Side-chain swaps in a nanobody against a mycobacterial aryl carrier domain

The starting design was a 117-residue nanobody (VHH) that sat against a largely helical face of an aryl carrier domain-containing protein from Mycobacteriales, mainly through CDR2 and CDR3. All structures and binding effects here were computed, not measured, and may be mistaken.

Target sequence: MTASQPDSLTVERIRADIAAALDCSVGDLTRQVVLLDCGLDSMRLVMLVEDWRAAGFDVDFFRLSELSTLGEWEDELASLQG

Starting nanobody: DVQLVESGGGVVQPGGSLRLSCVASGYSIGNLVMGWYRQAPGKEREKVAHILLDIYIEYADSAKGRFTISRDESKNTVYLQMNSLRPEDTAAYYCRAQYFLSGIGYWGQGTLVTVSS

Here is the predicted structure of the unmutated complex.
């Protein structure tokens, strides 16, 4: 028996949220994207993390701030949901 | 490169207080993720506290309610106020500075805190 998980922070959702925060196309986001090069700054990161925490995800702001690429973020966020 | 020098460590009795300082040079702390870590003998280095933009602050569970991280950008300095110290807080304390959204970070050489009666 496995209890139903709450909504997942999927790669699709992560990319959609980032695209909205940066006002860019989700189609431009790949694992190799360097987030600073796409205009992600500290205030946008804070807003993303606060939104994800409000949705129930235990996101570590400072861990994400150590990473540079979208792929690294996706892997980190997946590991935290385990 | 960022250089970090910690100070303020020492020997204190249980229940006492210490204030650690970390002076940064080579880059403004205003654009850095700053943090304190500690390593007790025989243990792995562990997070104590982090700060970004004076308002985004997180603490390890062991530090909550007793330690306060702060910064003074005009002095390019980060502080750790440690109150209600316990023998378990005995460790070398290290300052870390990290460029935002980067794998690049720097460590200080550490300052020793000893809590004993």
């Amino acid at each position: 028996m496995t209890a139903s998980q709450p909504d997942s922070l999927t790669v699709e959702r992560i990319r959609a949220d980032i695209a909205a925060a940066l006002d860019c196309s989700v189609g431009d986001l790949t694992r190799q994207v360097v987030l600073l090069d796409c205009g992600l700054d500290s205030m946008r990161l804070v807003m993303l993390v606060e939104d994800w925490r409000a949705a129930g995800f235990d996101v570590d702001f400072f861990r994400l701030s150590e990473l540079s690429t979208l792929g690294e973020w996706e892997d980190e966020l997946a590991s935290l949901q385990g | 490169d960022v250089q970090l020098v910690e100070s303020g460590g020492g020997v204190v009795q249980p229940g006492g207080s210490l204030r650690l300082s970390c002076v940064a040079s080579g880059y403004s702390i205003g654009n850095l993720v700053m943090g304190w870590y500690r390593q007790a003998p025989g243990k792995e280095r562990e997070k104590v506290a982090h700060i970004l933009l004076d308002i985004y602050i997180e603490y390890a569970d062991s530090a909550k309610g007793r330690f306060t991280i702060s910064r003074d950008e005009s002095k390019n300095t980060v502080y750790l106020q440690m109150n209600s110290l316990r023998p378990e807080d005995t460790a070398a304390y290290y300052c870390r500075a990290q460029y935002f959204l980067s794998g690049i970070g720097y460590w200080g050489q550490g300052t020793l805190v000893t809590v004993s009666s």

Residues are numbered sequentially along each chain, not by an antibody scheme. The nanobody's Val33, His50, Leu52 and Tyr56 gathered around target Phe62, while its Phe100 and Leu101 reached toward target Leu36, Leu40 and Leu45. Salt bridges joined nanobody Lys47 to target Asp60 and nanobody Glu58 to target Arg53. Each variant carried swaps in the nanobody and was compared with the running best, initially this design.

The first variant combined Ile57Leu in CDR2 with Phe100Asn and Ser102Arg in CDR3. Phe100 had packed against target Asp41, Ser42, Leu45 and Ser65, while Ile57 only grazed target Phe62 and Ser102 brushed target residues 65 to 68. The result was a large predicted loss. No reliable binding pose emerged, perhaps because a small amide could not replace the ring's nonpolar surface.

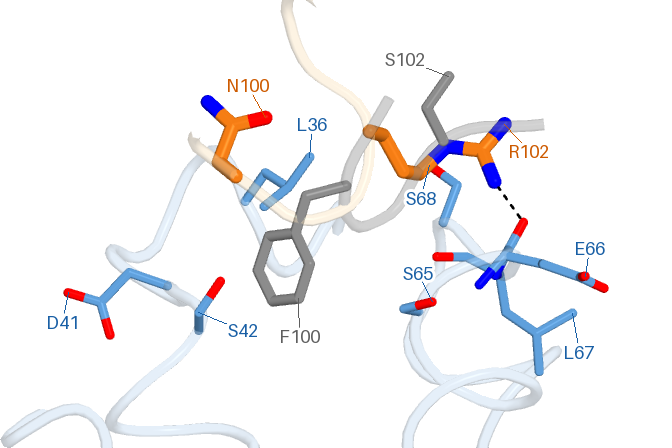
Ser102Arg and Phe100Asn near target Asp41, Ser42 and Ser65, with old side chains in gray, new ones in orange and target residues in blue. These views use one predicted model apiece and draw its polar contacts as dashes; some don't hold up in repeat predictions, and the text doesn't count them.

Leu52Tyr, Arg96Tyr and Leu101Trp came next. Leu52 had rested on target Phe61 and Phe62, and Arg96 lay at the edge of target Glu66. Leu101 had nestled among target Leu36, Leu40, Ser65 and Trp73, with a backbone hydrogen bond to Ser65. The set was computed to be unfavorable. Trp101 kept that bond but lost target Trp73, Tyr52 hydrogen-bonded to target Ser42 but left Phe62, and Tyr96 found no lasting partner. Both salt bridges and the hydrogen bond from Tyr56 to target Arg53 disappeared, suggesting that the rings had shifted the nanobody.

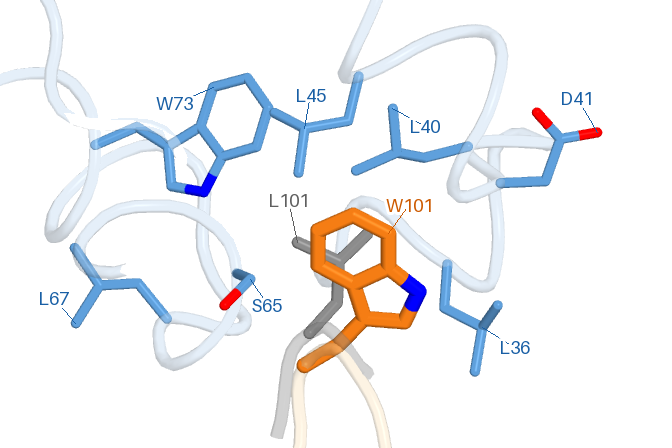
Leu101Trp among target Leu36, Leu40, Leu45 and Trp73.

Another variant paired Tyr56Trp with Arg96Gln and Leu101Ser. Tyr56 had lain against target Val46, Phe61 and Phe62 and hydrogen-bonded to Arg53; Arg96 was peripheral, and Leu101 occupied the target's leucine-lined patch. These swaps were predicted to impair binding severely. The model could not place the nanobody with confidence. Serine would probably leave that greasy patch uncovered, though Trp56 may also have contributed.

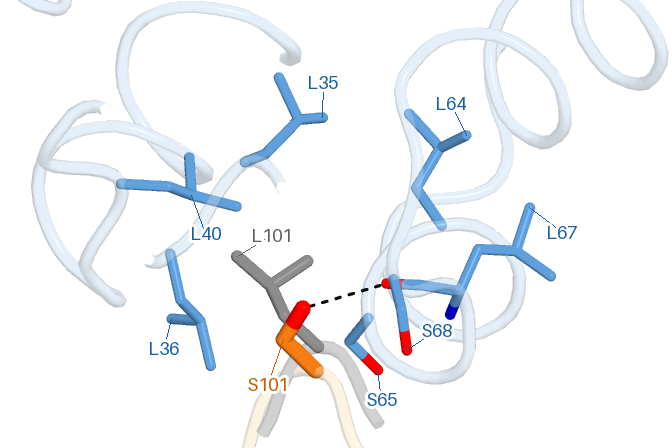
Leu101Ser beside target Leu35, Leu36 and Leu40.

Ile51Gly, Leu53Met and Phe100His altered two CDR2 residues that hardly reached target Phe62 and Ser42, respectively, along with the ring on target Leu45. A large predicted loss followed, with no dependable pose. Histidine is more polar than phenylalanine, and glycine may have loosened the base of CDR2.

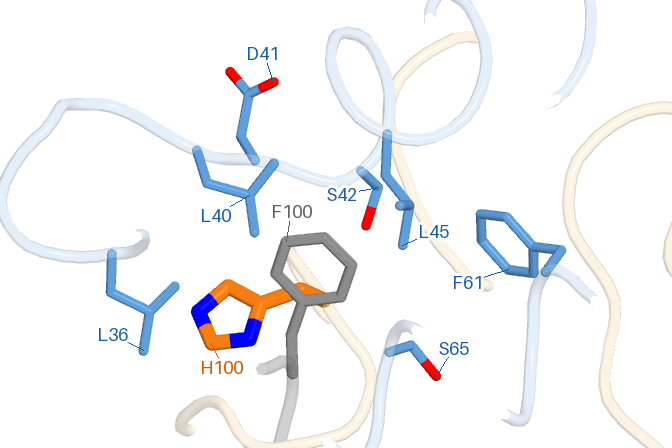
Phe100His near target Asp41, Ser42 and Leu45.

In Ile51Val, Leu101Ser and Ser102His, two lightly touching positions changed together with the leucine against target Leu36, Leu40 and Trp73. This was computed to be strongly unfavorable, and the pose was uncertain. Ser101 had now appeared in two heavy losses with different companions, which pointed to lost hydrophobic packing without proving it.

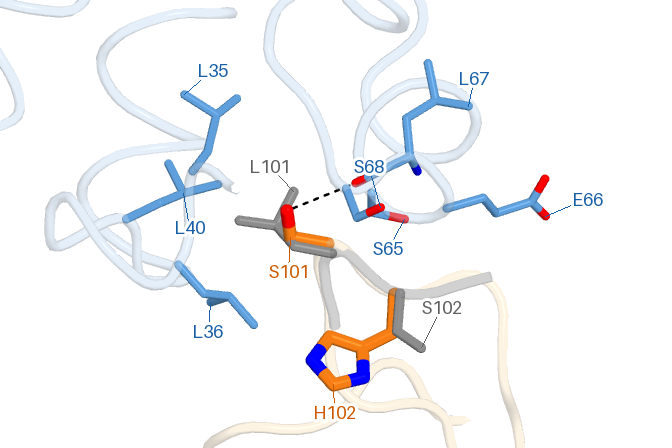
Leu101Ser and Ser102His near target Leu36, Leu40, Ser65 and Glu66.

Val33Gln, Glu58Leu and Leu101Phe were then tried together. Val33, in CDR1, and Glu58 had both touched target Phe62, and Glu58 paired with target Arg53 while lying near the like-charged Asp60. Leu101 had met target Trp73. Binding was predicted to be greatly impaired, and no trustworthy complex formed. Plausible costs included a polar amide beside the target's ring and the removal of the salt bridge.

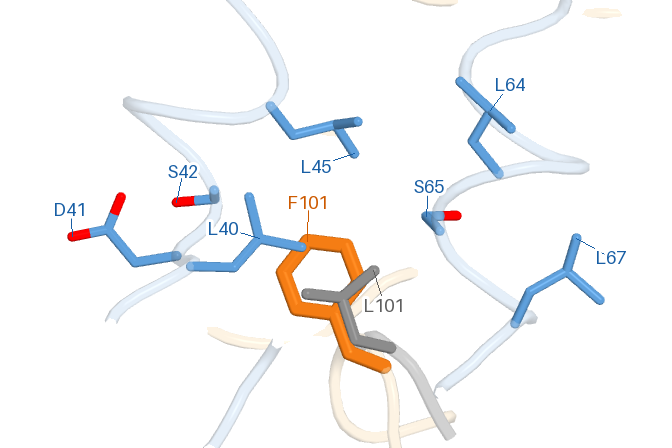
Leu101Phe beside target Leu40, Leu45 and Ser65.

Tyr56Ser, Phe100Asn and Leu101Tyr replaced the residues covering target Val46 and Phe61, Leu45, and Leu36 and Leu40, respectively. The variant gave a large predicted loss and no settled pose. Two broad rings had become small polar groups, which likely removed too much packing surface.

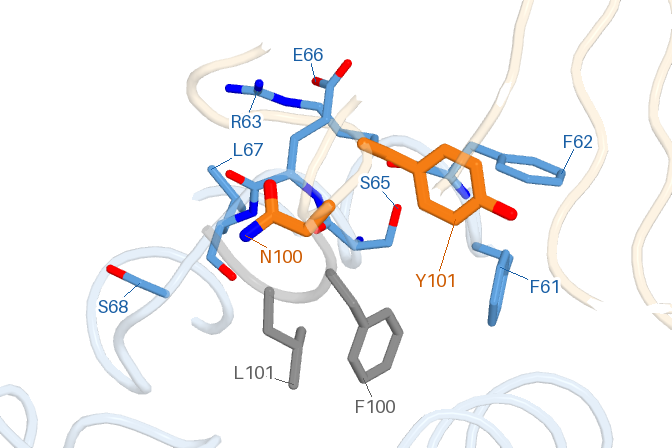
Leu101Tyr and Phe100Asn, with the variant overlaid on the earlier design's pose, shown with target Phe61, Phe62, Ser65 and Glu66.

Glu58Leu and Leu101Phe returned with Leu52Val, changing the partners of target Arg53, Trp73 and the Phe61–Phe62 pair. The combination was computed to be highly unfavorable, again without a credible pose. The shared swaps thus fared badly without Gln33 too, though their effects could not be separated from each other or from the shorter Val52.

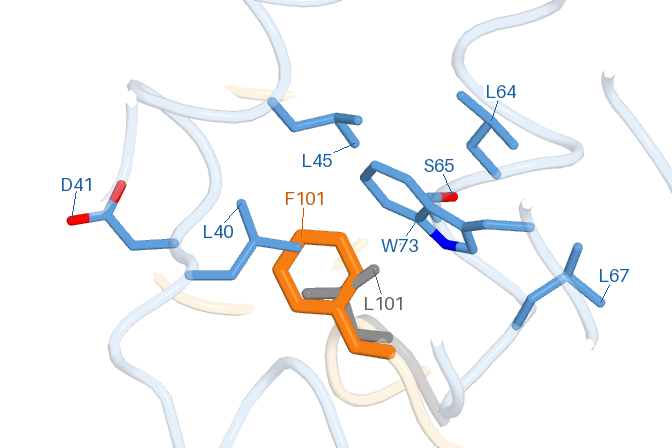
Leu101Phe near target Leu40, Leu45 and Trp73.

Arg96Ala, Phe100Ala and Ser102Asp all fell in CDR3, where Arg96 and Ser102 had skimmed target Glu66 and Phe100 had covered target Ser42 and Leu45. They were predicted to impair binding sharply. The placement was unresolved, but alanine offers little packing, and trading a positive charge for a negative one near target Glu66 could have added repulsion.

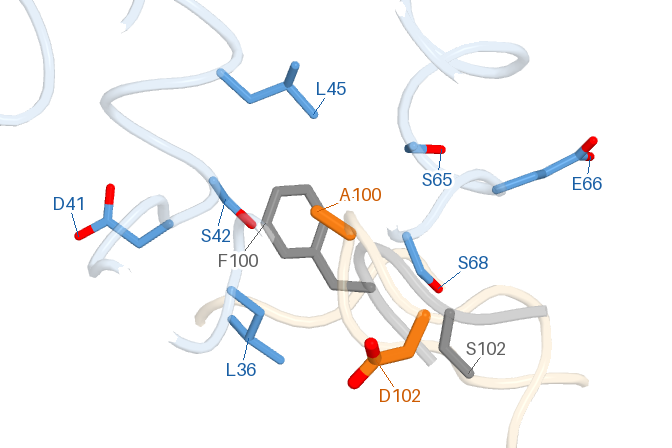
Phe100Ala and Ser102Asp near target Asp41, Leu45 and Glu66.

Leu52Arg, Leu53Ala and Tyr56Ser reworked CDR2. Leu52 and Tyr56 had shared target Phe61 and Phe62, while Leu53 just reached target Ser42. The predicted loss was large, and no convincing pose was found. A charge and two small side chains were probably poor cover for this hydrophobic surface.

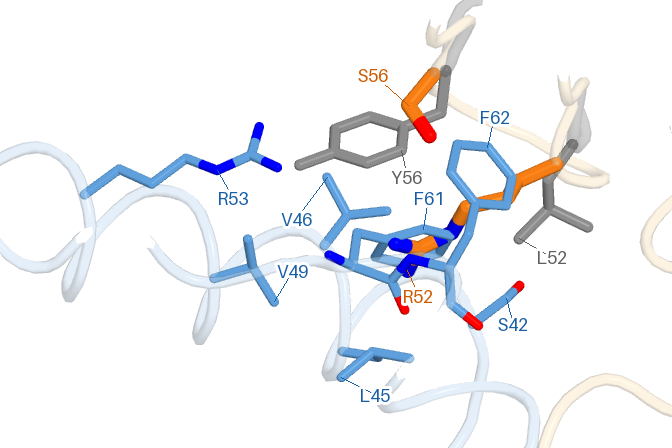
Tyr56Ser and Leu52Arg, with the variant overlaid on the earlier design's pose, shown with target Val46, Arg53, Phe61 and Phe62.

Tyr56Met, Gln98Asn and Phe100Leu changed the tyrosine bonded to target Arg53, a glutamine resting on target Glu66, and the ring over target Asp41, Ser42 and Leu45. This was a predicted gain, and the variant became the running best. Met56 lay along target Val46, Val49, Glu50 and Phe61, Leu100 kept Asp41 and Ser42, and Asn98 only brushed Phe62. Nanobody Leu52 gained target Val46, and Leu53 settled onto target Ser42 and Met43. Flexible nonpolar chains may have let CDR2 fit the target's helix more closely, outweighing the loss of the tyrosine's hydrogen bond and the Lys47 salt bridge.

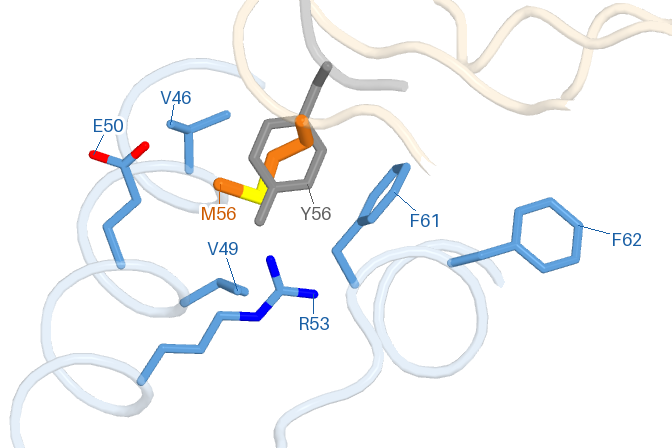
Tyr56Met against target Val46, Val49, Glu50 and Phe61.

On that new base came Gly30Met, Asn31Asp and Leu100Ser. The Gly30 backbone had hydrogen-bonded to target Ser42, Asn31 grazed the same serine, and Leu100 packed on it and on Asp41. The swaps were computed to be very unfavorable. Ser100 made a hydrogen bond to target Ser42, but Met30 held no steady contact, Asp31 remained marginal, and Leu101 stopped packing on target Ser65. The new bond apparently could not repay the lost packing and backbone bond.

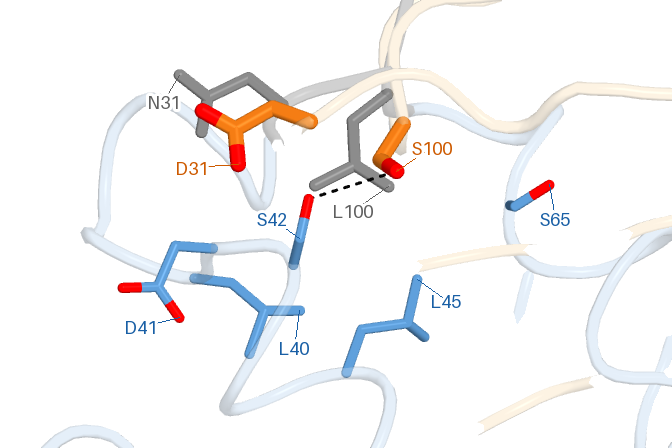
Leu100Ser and Asn31Asp near target Asp41 and Ser42.

Val33Ile, Leu52Thr and Tyr99Phe followed. Val33 had touched target Phe62, Leu52 by now spanned target Leu45, Val46 and Phe61, and Tyr99 scarcely met target Ser65. Together they were predicted to impair binding. Ile33 added target Ser65 and Phe99 changed little, but Thr52 retained only Phe61, and Met56 slipped off target Val49. Threonine was probably too short and polar to bridge the two target helices.

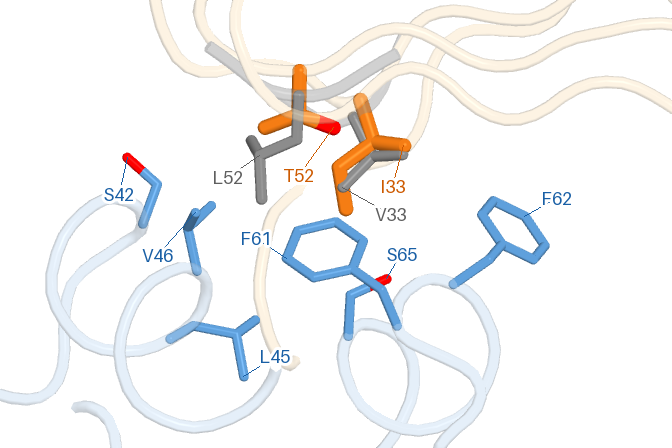
Leu52Thr and Val33Ile near target Leu45, Val46, Phe61 and Phe62.

Leu52Phe, Met56Leu and Tyr99Arg revisited that bridging leucine and marginal tyrosine, along with the methionine reaching target Val49 and Glu50. The outcome was a predicted loss. Phe52 touched target Ser42 and Phe61, Leu56 kept only Val46 and Phe61, and Arg99 stayed peripheral. Nanobody Leu53 and Ile55 came away from the target's helix. Salt bridges formed from Lys47 to target Asp60 and from Arg96 to target Glu66, but seemingly did not make up for the looser CDR2 packing.

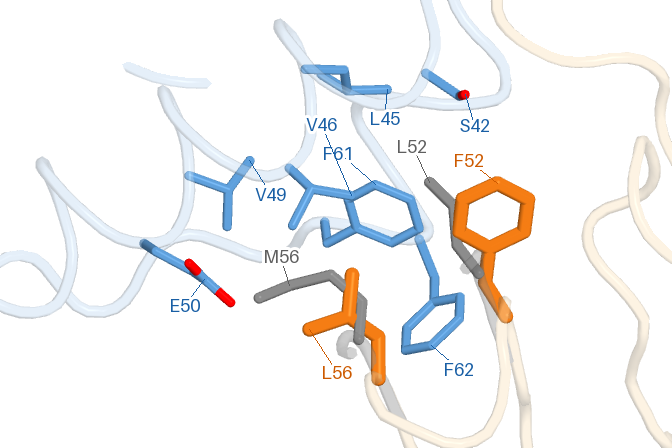
Met56Leu and Leu52Phe near target Val46, Val49 and Phe61.

Gly103Pro, Ile104Val and Gly105Pro altered the far end of CDR3. Gly103 had made a backbone hydrogen bond with target Glu66, and the other two had no stable target contact. The trio was predicted to improve binding and was carried forward as the running best. Pro103, lacking a backbone NH, only brushed target Glu66 and Ser68, while Val104 and Pro105 stayed clear. Elsewhere, Arg96 packed on target Phe62 and formed a salt bridge with Glu66, and Ile55 reached target Met43. The swapped residues' own contacts did not explain the gain; the prolines may have stiffened the loop in a useful shape.

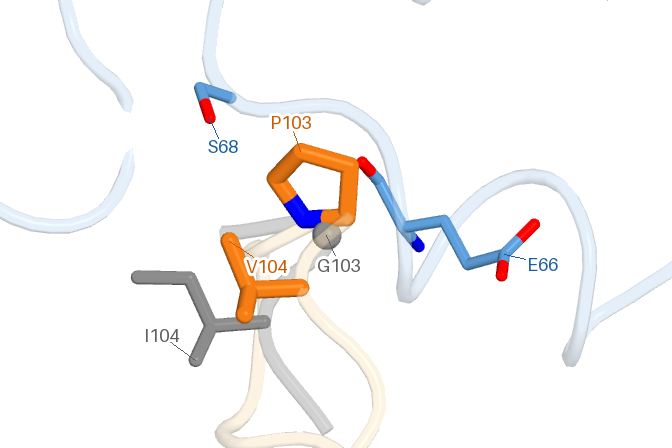
Gly103Pro and Ile104Val beside target Glu66 and Ser68.

Leu53Tyr, Ile57Leu and Glu58Ile were made in CDR2. Leu53 had packed on target Ser42 and Met43, Ile57 grazed target Phe61, and Glu58 rested on Phe61 close to Asp60. Predicted binding was much impaired, and the pose became unreliable. Removing the like-charge pairing did not rescue the variant. Tyrosine may have crowded the target's helix, but the cause remained unclear.

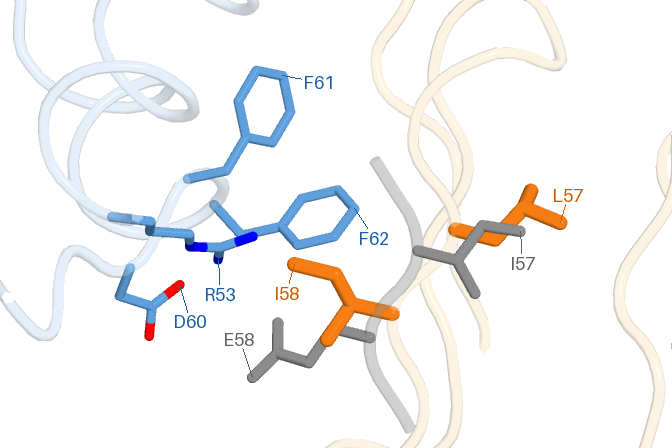
Glu58Ile and Ile57Leu near target Arg53, Asp60 and Phe61.

The overall best design carried Tyr56Met, Gln98Asn, Phe100Leu, Gly103Pro, Ile104Val and Gly105Pro. It showed a large predicted gain over the start and a confidently modelled interface.

Final nanobody: DVQLVESGGGVVQPGGSLRLSCVASGYSIGNLVMGWYRQAPGKEREKVAHILLDIMIEYADSAKGRFTISRDESKNTVYLQMNSLRPEDTAAYYCRANYLLSPVPYWGQGTLVTVSS

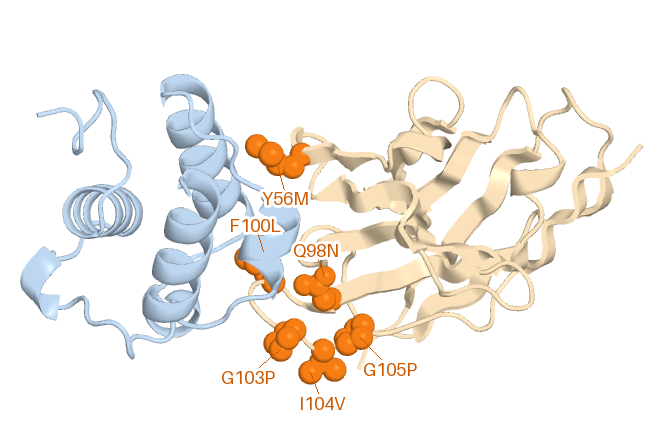
The final complex, with the target in pale blue, the nanobody in pale orange and side chains that differ from the start as orange spheres.

Since swaps always came in groups, the preferences at single positions are inferences. The predictions favored aliphatic cover over target Met43, Val46, Val49 and Phe61, supplied by nanobody Leu52, Leu53, Ile55 and Met56, with Val33 and His50 against target Phe62. In CDR3 they favored leucine at 100, on target Asp41 and Ser42, and leucine at 101, among target Leu35, Leu36, Leu40 and Trp73. Nanobody residues 98, 101 and 102 hydrogen-bonded to the backbone of target Ser65, Arg96 paired with target Glu66, and the prolines at 103 and 105 possibly steadied the loop.

The predictions argued against small or polar residues at nanobody positions 52, 56, 100 and 101, against aromatic rings at 52 and 101, and against nonpolar replacements for Glu58, despite its nearness to target Asp60. Extra hydrogen bonds or salt bridges did not appear to be worth giving up close nonpolar packing.